Editing a nanobody against an Azospirillum cation transporter

A histidine flanked by prolines marks one edge of this site on a cation transporter from Azospirillum doebereinerae. It sits in a loop near the N-terminus, beside leucine-rich helices, in a sequence that may be just one domain of the protein. All structures here are predicted, and the binding verdicts come from scoring their interfaces, not from measurement.

Target sequence: MTDPHPLLRFVSLLSIAHHIPGRIRLKLAAKDTDLADAIAQAKRFGRLVTEAPGIRSVNVNLLARSCVVEYDADRIPPAAWGDLLAGTPSDAAERLLRALTPPAGAA

Starting nanobody: EVQLVESGGGQVETGGSLRLSCQASGSVDSILFMAWFRQRPGKEREFVATINIYTGSATYGSSVKGRFTISRDNAKSTVYLQMNSLKPEDTAVYYCYALSILGSSWGQGTQVTVSS

The two are predicted to dock like this:
């Protein structure tokens, strides 16, 4: 049986802890999961987000299981984050998801 | 790509129930959310319910909360919409939606008609 896409699994566990335009705190929902796996996925997510167009910085707090993402609100509409995490269809949420999950082999 | 096929629509009297199904095929491992939308006569398409495929967490539109229940069967790549206490205002074409890393996919829609 094919495992789900690891990044999608990680994104599905995120919630918005605090958000203002240009700065969002994302928190990982607590579950009884292997801590080493959670750290590995958080590091992969942080690197991918840091390289995405419109992202200015990512600051990970492993103890709090959260990260703060600073982004260009002119390039990433603030509503895209809530739309993506809630599953609301919007062009901005689709563009954000694709920016956070580039195709294999993309530079 | 992801393909979506809805079924279960039909006609029912006020106060009745229907259960809609939406089966996904293709790149189903790429799906993050599945959802139901509807388009009532003369209105724009509106959100009904969404479910996170990995967690099962569901969210509902205010007009259907308490009456409709979205659920999933990941083994069958299928989501359901259980519609109870139906009203004439629920008459609409119901569309299945999937958000995946490959983009958005929509079904063809299934008609639900609630008679007085």
């Amino acid at each position: 049986m094919t495992d789900p896409h690891p990044l999608l699994r990680f994104v599905s566990l995120l919630s918005i802890a605090h958000h203002i335009p240009g700065r969002i705190r994302l928190k990982l929902a607590a579950k009884d999961t292997d801590l080493a796996d959670a750290i590995a996925q958080a590091k992969r997510f942080g690197r991918l987000v840091t390289e995405a167009p419109g992202i200015r910085s990512v600051n990970v707090n492993l103890l709090a299981r959260s990260c703060v993402v600073e982004y260009d609100a002119d390039r990433i509409p603030p509503a895209a984050w809530g739309d993506l995490l809630a599953g609301t269809p919007s062009d901005a949420a689709e563009r954000l998801l694709r920016a956070l999950t580039p195709p294999a082999g993309a530079a | 790509e992801v393909q979506l096929v809805e079924s279960g629509g039909g006609q029912v009297e006020t106060g009745g129930s229907l259960r809609l199904s939406c089966q996904a095929s293709g790149s189903v491992d790429s799906i993050l959310f599945m959802a139901w939308f509807r388009q009532r006569p003369g209105k724009e398409r509106e959100f009904v319910a969404t479910i996170n495929i990995y967690t099962g967490s569901a969210t509902y539109g205010s007009s259907v909360k308490g009456r409709f229940t979205i659920s999933r069967d990941n083994a069958k790549s299928t989501v359901y919409l259980q519609m109870n206490s139906l009203k004439p205002e629920d008459t609409a074409v119901y569309y299945c939606y999937a958000l995946s890393i490959l983009g958005s996919s929509w079904g063809q829609g299934t008609q639900v008609t609630v008679s007085s």

Both chains are numbered sequentially, without an antibody numbering scheme. Edits are always in the binder. Each variant is built from and compared with the reference, the best design so far, which is initially the starting nanobody.

The first variant combines Leu32Lys and Phe33Leu in CDR1. Leu32 grazes the target's Leu8, Val11, Ser12 and Leu84, while Phe33 rests against its Ala86 and Gly87. Predicted binding is reduced, and no reliable pose emerges. Lysine may be a poor match for this largely nonpolar patch.

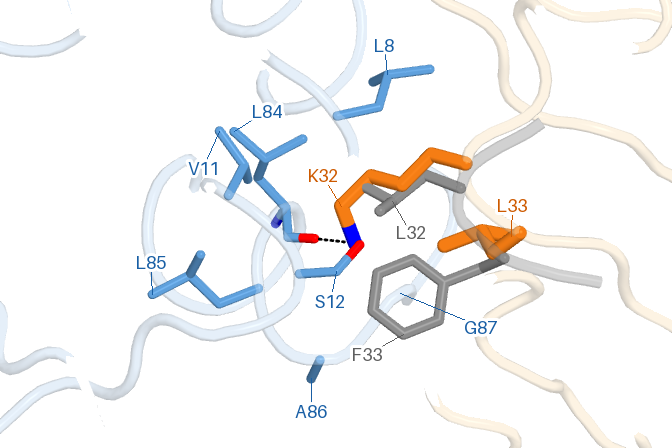
Leu32Lys and Phe33Leu near target Leu8, Val11, Leu84 and Gly87, with old side chains gray, new ones orange and target residues blue. Here and below, any dashes link polar atoms that lie close in one sampled model; the text counts only contacts that most of the models share.

Asp29Ser shortens a CDR1 residue touching target Thr2, and Ser100Val alters a CDR3 residue brushing target Leu97. The pair is inferior by the score. Its placement is uncertain, so contacts offer no explanation.

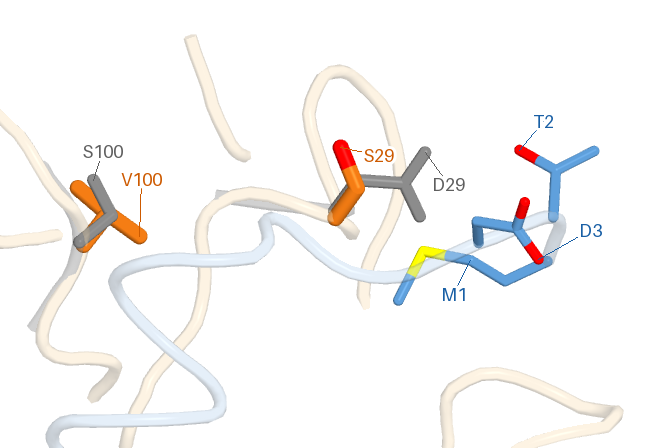
Asp29Ser and Ser100Val, with target Met1, Thr2 and Asp3.

Leu32Ile and Phe33Pro revisit the residues facing target Leu8 and Gly87. They are predicted to diminish binding and give no dependable pose. Proline removes an aromatic ring and constrains the backbone, either of which could unsettle CDR1.

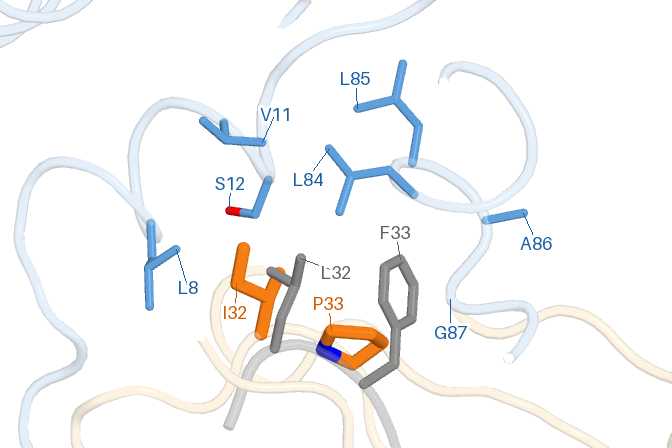
Leu32Ile and Phe33Pro near target Leu8, Val11, Leu84 and Gly87.

Asp29Leu replaces the acid beside target Thr2, while Gly103Leu adds a side chain where CDR3 skims target Arg98. The predicted effect is negative. With the pose unresolved, it is unclear why the added hydrophobic bulk fails to help.

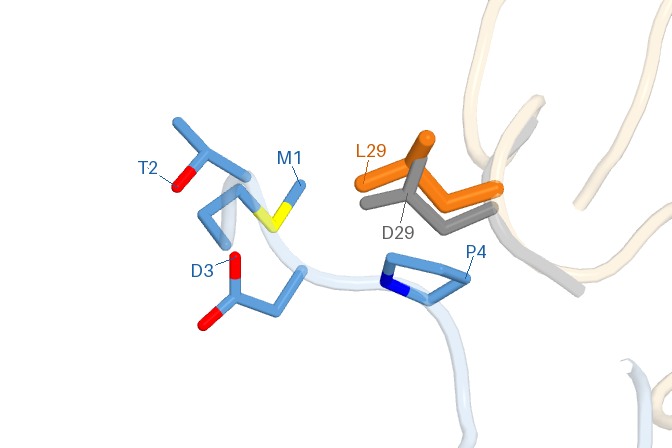
Asp29Leu beside target Met1, Thr2, Asp3 and Pro4.

Next come Ser30Thr, Ala58Thr and Ser100Glu. The serines lightly touch target Leu8 and Leu97, respectively, and Ala58 in CDR2 has no consistent partner. This set is expected to reduce affinity. No trustworthy pose is available to suggest a cause.

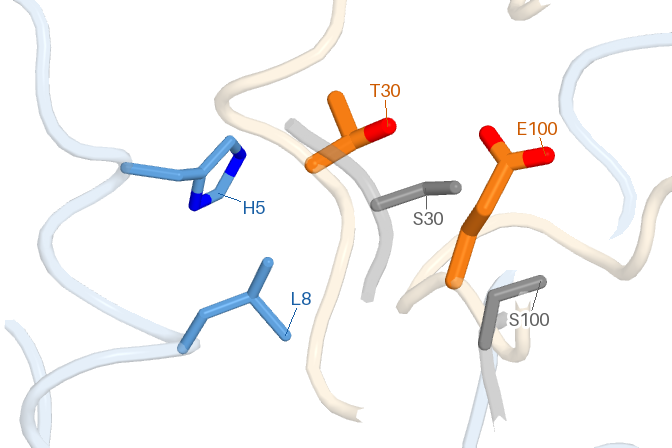
Ser30Thr and Ser100Glu, with target His5 and Leu8.

Asn52Asp, Tyr54Gln and Ser104Asp span CDR2 and CDR3. Asn52 grazes target Ser12, Tyr54 lies against target Pro4, Leu8, Arg9 and Ser12, and Ser104 hydrogen-bonds to target Glu94. Predicted binding is reduced, with no settled pose. Losing the ring and placing an acid near Glu94 are both plausible costs.

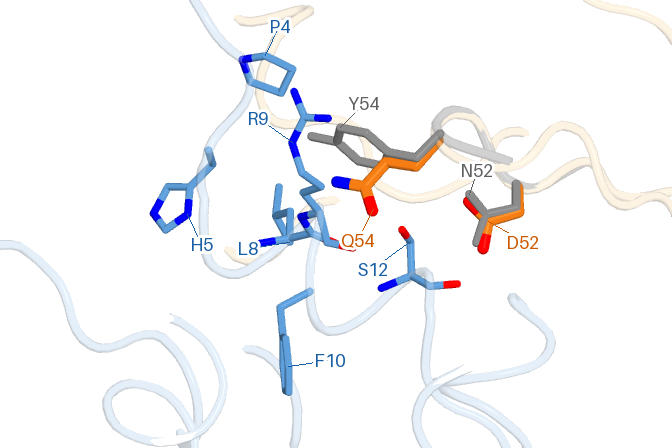
Tyr54Gln and Asn52Asp laid onto the reference pose, near target Pro4, Leu8, Arg9 and Ser12.

Another variant joins Leu32Phe, Ile101Phe and Leu102Asp. Leu32 only skims the patch around target Val11, Ile101 in CDR3 contacts target His5, Leu8 and Thr101, and Leu102 brushes target Arg98. The variant is superior by the score, and all three edits enter the reference. Phe32 now sits snugly against target Leu8, Val11, Ser12 and Leu84, Phe101 additionally reaches target Leu97, and Asp102 has no lasting contact. The binder's Asp29 and Asn74 also gain backbone hydrogen bonds to target His5 and Met1. The larger rings probably fill the nonpolar surface better, though no edit is tested alone.

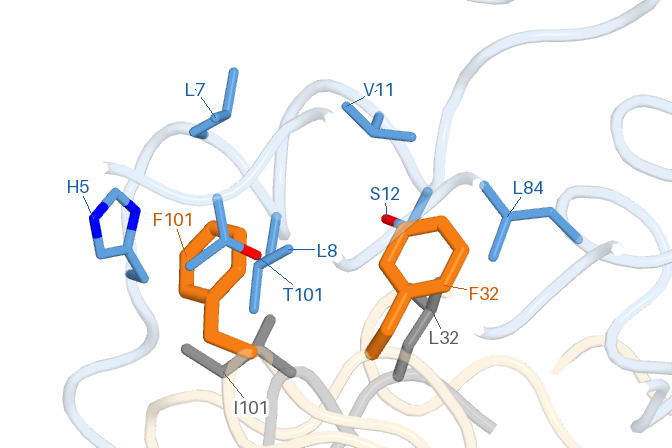
Ile101Phe and Leu32Phe among target His5, Leu8, Val11, Leu84 and Thr101.

Asp29Gln and Ile31Gln make two CDR1 side chains amides. Asp29 now hydrogen-bonds to the backbone of target Asp3 and His5, despite Asp3's like charge, and Ile31 grazes target Met1 and Leu8. Predicted binding is sharply reduced, and the pose becomes uncertain. Any relief of repulsion may be outweighed by a poorer fit to the target's N-terminus.

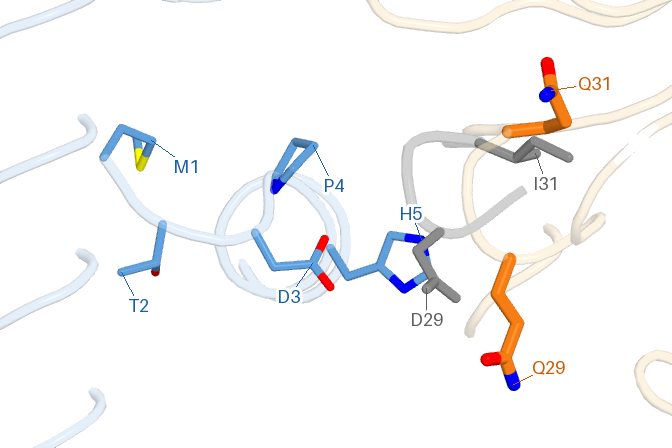
Asp29Gln and Ile31Gln along target Met1 through His5.

Phe33Tyr adds a hydroxyl to the ring against target Gly87 and Pro89, and Ala35Val enlarges a residue without a steady partner. The result is far inferior by the score. Tyr33 hydrogen-bonds to the backbone of target Leu85 and Gly87, and Val35 reaches target Pro89, but the binder's Asp29 and Asn74 lose their bonds to the N-terminal segment. Local gains may come at the price of shifting the whole binder.

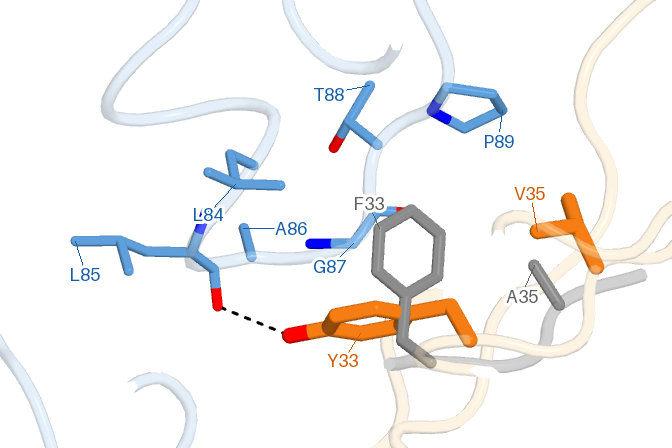
Phe33Tyr and Ala35Val beside target Leu85, Gly87 and Pro89.

Ser30Tyr and Asn52Ile replace small polar residues that brush target Leu8 and Ser12, respectively. The pair is predicted to boost binding greatly, and both edits are carried into the reference. Tyr30 lies against target His5, while Ile52 lightly touches target Ser12, Leu85, Ala86 and Gly87. The binder's Phe47 and Phe101 pick up target Pro89 and Leu7, although its Tyr54 loses Leu8. Better packing across the site is a likely reason, with each edit's share unknown.

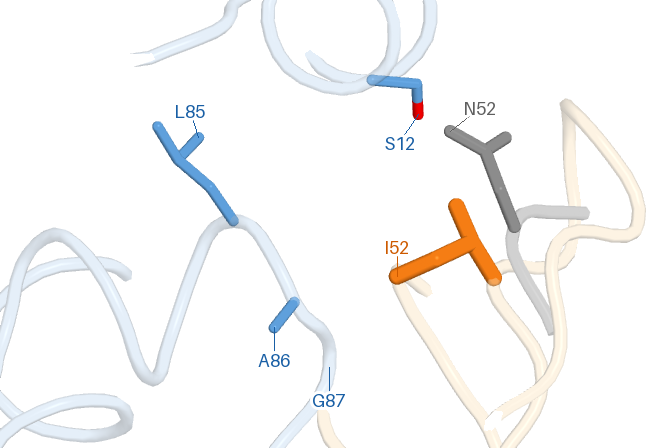
Asn52Ile near target Ser12, Leu85, Ala86 and Gly87.

Asp29Ile, Thr59Leu and Ser104Tyr follow. Asp29 holds the target's N-terminal backbone, Thr59 in CDR2 skims target Ala86, and Ser104 hydrogen-bonds to target Glu94. The predicted effect is strongly negative, with no reliable pose. Bulkier residues may disrupt the polar contacts at both ends of the interface.

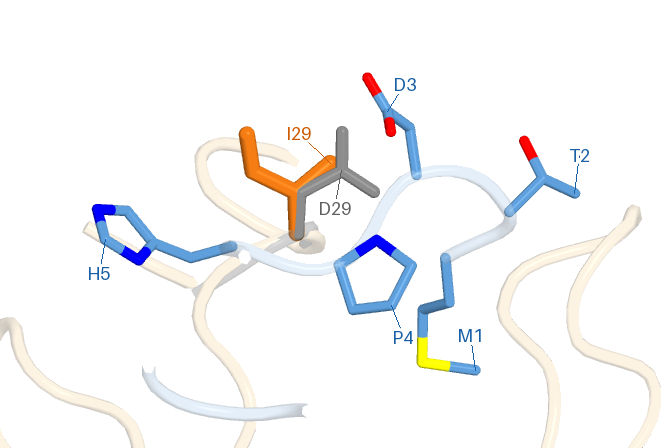
Asp29Ile laid onto the reference pose, beside target Met1 through His5.

Ile31Gln is next combined with Thr50Glu and Ile53Pro in CDR2. Ile31 grazes target Met1 and Leu8, Thr50 hydrogen-bonds to the backbone of target Gly87, and Ile53 rests against target Met1. These edits are expected to reduce affinity greatly, and the binder's placement is unresolved. Glutamate may fit poorly in threonine's place, and proline could distort the loop.

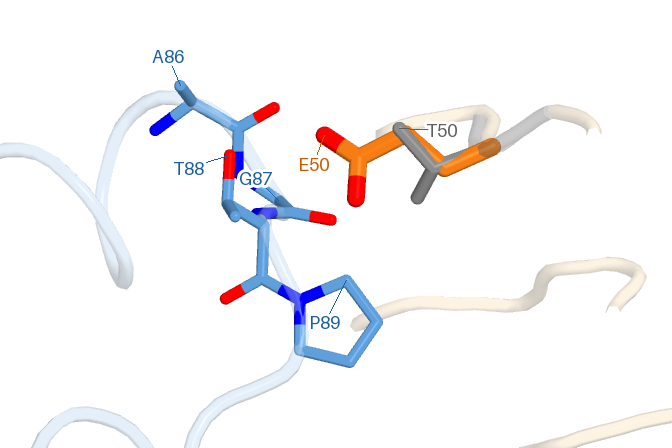
Thr50Glu laid onto the reference pose, near target Ala86, Gly87, Thr88 and Pro89.

Phe32Tyr, Phe33His and Phe101Tyr make three rings more polar. Phe32 covers the patch around target Val11, Phe33 spans target Gly87 to Pro89, and Phe101 nestles among target residues including His5, Leu7, Leu8 and Leu97. Predicted binding is much reduced. Tyr32 and His33 hydrogen-bond to the backbone of target Leu84 and Gly87, and Tyr101 bonds to target His5. However, Tyr32 loses target Leu8, and Tyr101 loses Leu7 and Leu97. The new bonds probably cannot repay the lost packing and the cost of burying polar groups.

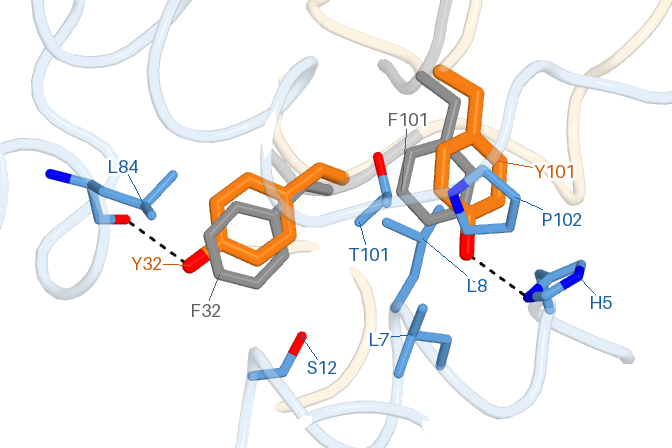
Phe101Tyr and Phe32Tyr among target His5, Leu7, Leu8, Ser12 and Leu84.

Thr59Ser trims a residue brushing target Ala86, while Leu99Phe enlarges a CDR3 residue against target Glu94 and Leu97. By the score, this pair is far inferior. Ser59 keeps its light contact, but Phe99 retains only Leu97, and the binder's Ser104 loses its backbone hydrogen bond to Glu94. The ring may be too large for this spot.

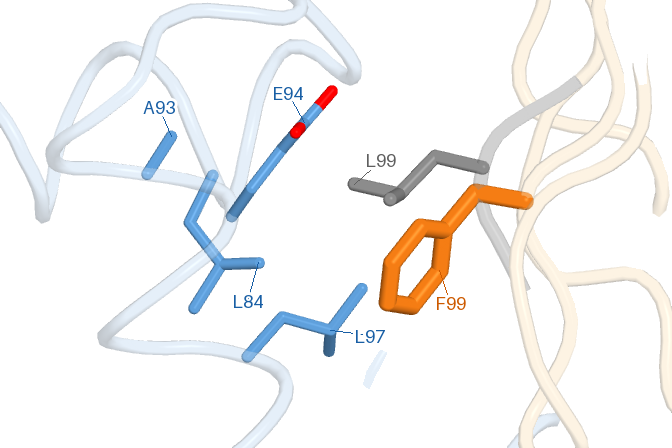
Leu99Phe near target Leu84, Ala93, Glu94 and Leu97.

Phe33Gln and Tyr97Met remove two rings that contact target Pro89. Together they are predicted to diminish binding substantially. Met97 still touches the proline, while Gln33 hydrogen-bonds to the backbone of target Gly87 but loses Thr88 and Pro89. Proline often associates well with aromatic faces, which flexible chains may replace poorly.

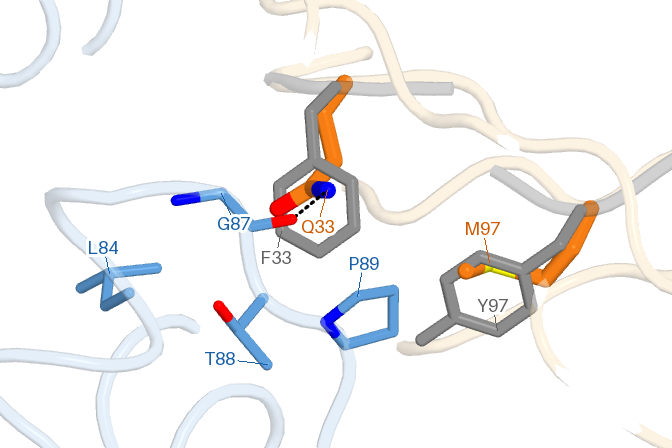
Phe33Gln and Tyr97Met beside target Gly87, Thr88 and Pro89.

Asp29Phe, Ile52Tyr and Thr55Lys all add bulk. Asp29 bonds to the target's Asp3 backbone, Ile52 skims the target around Ala86, and Thr55 in CDR2 touches target Ser12. The predicted effect is markedly negative. Phe29 loses the Asp3 bond, although Tyr52 gains backbone partners from target Leu84 to Gly87 and Lys55 bonds to the Ser12 backbone. The binder's Phe33 and Tyr54 lose target Thr88 and Ser12, perhaps through crowding, but the contacts do not fully explain so large a drop.

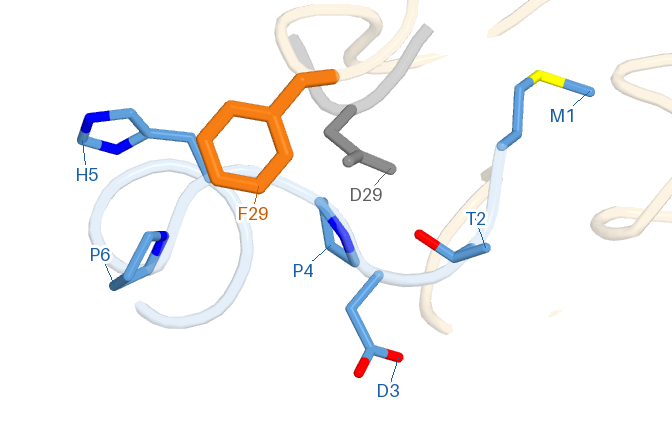
Asp29Phe alongside target Asp3, Pro4 and His5.

Phe33His, Phe101Val and Ser104Asn alter the ring over target Gly87 to Pro89, the ring among the target's leucines, and the partner of target Glu94. Predicted binding is heavily reduced. Asn104 preserves the Glu94 bonds, but His33 keeps only target Gly87, and Val101 only target Leu8 and Thr101. The shrunken nonpolar contact is the likeliest cause.

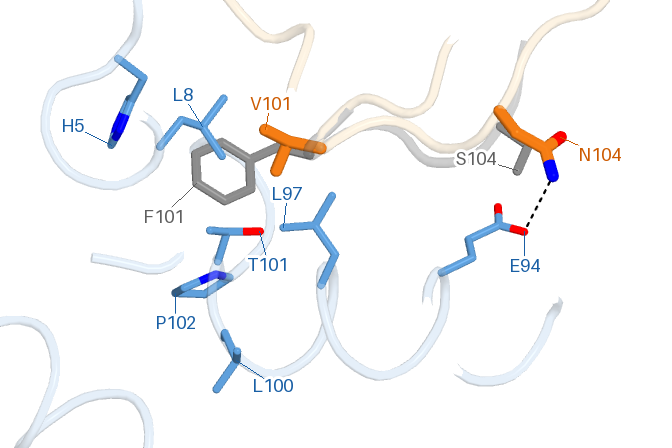
Phe101Val and Ser104Asn near target Leu8, Glu94, Leu97 and Thr101.

Ile53Val shortens a side chain against target Met1, and Ser100Asp adds charge where the binder brushes target Leu97. The variant is inferior by the score. Both residues keep their partners, so the contacts leave the decline unexplained.

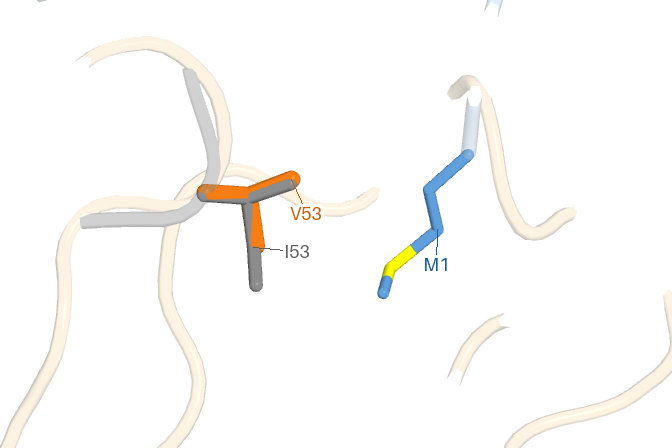
Ile53Val beside target Met1.

The best design overall therefore carries Ser30Tyr, Leu32Phe, Asn52Ile, Ile101Phe and Leu102Asp. It is far superior to the start by the score, and its interface is predicted with confidence.

Final nanobody: EVQLVESGGGQVETGGSLRLSCQASGSVDYIFFMAWFRQRPGKEREFVATIIIYTGSATYGSSVKGRFTISRDNAKSTVYLQMNSLKPEDTAVYYCYALSFDGSSWGQGTQVTVSS

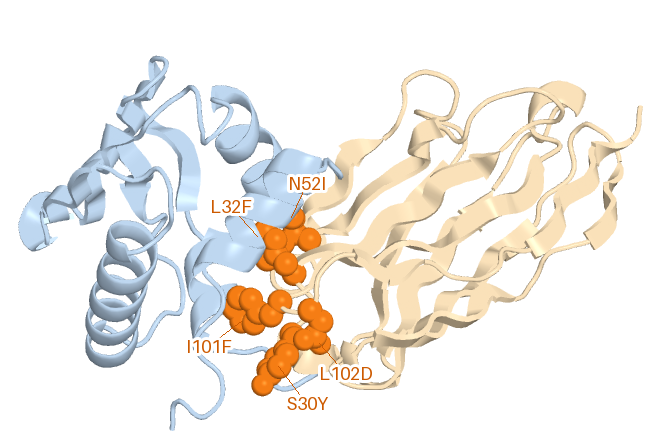
The final complex, with the target pale blue, the binder pale orange and side chains that differ from the start as orange spheres.

For this target, the predictions favor phenylalanine at binder positions 32 and 101, covering the helical surface around target Leu8, Val11, Leu84 and Leu97. They favor aromatic company for target Pro89, supplied by the binder's Phe33, Phe37, Phe47 and Tyr97. Tyr30 against target His5, a nonpolar Ile52 near target Ala86, and Tyr54 against target Pro4 and Arg9 extend the packing. Small polar side chains secure the edges, with the binder's Asp29 and Thr50 bonding to target backbone and its Ser104 to target Glu94, beside the binder's Leu99.

The predictions disfavor polar replacements for the phenylalanines at 32, 33 and 101, replacing Asp29, a ring at 99, and proline at 33 or 53. Because edits come in groups, these are inferences about individual positions. Extra hydrogen bonds repeatedly accompany poorer predicted binding when existing contacts are lost, so a new bond is best judged by what the rest of the interface gives up.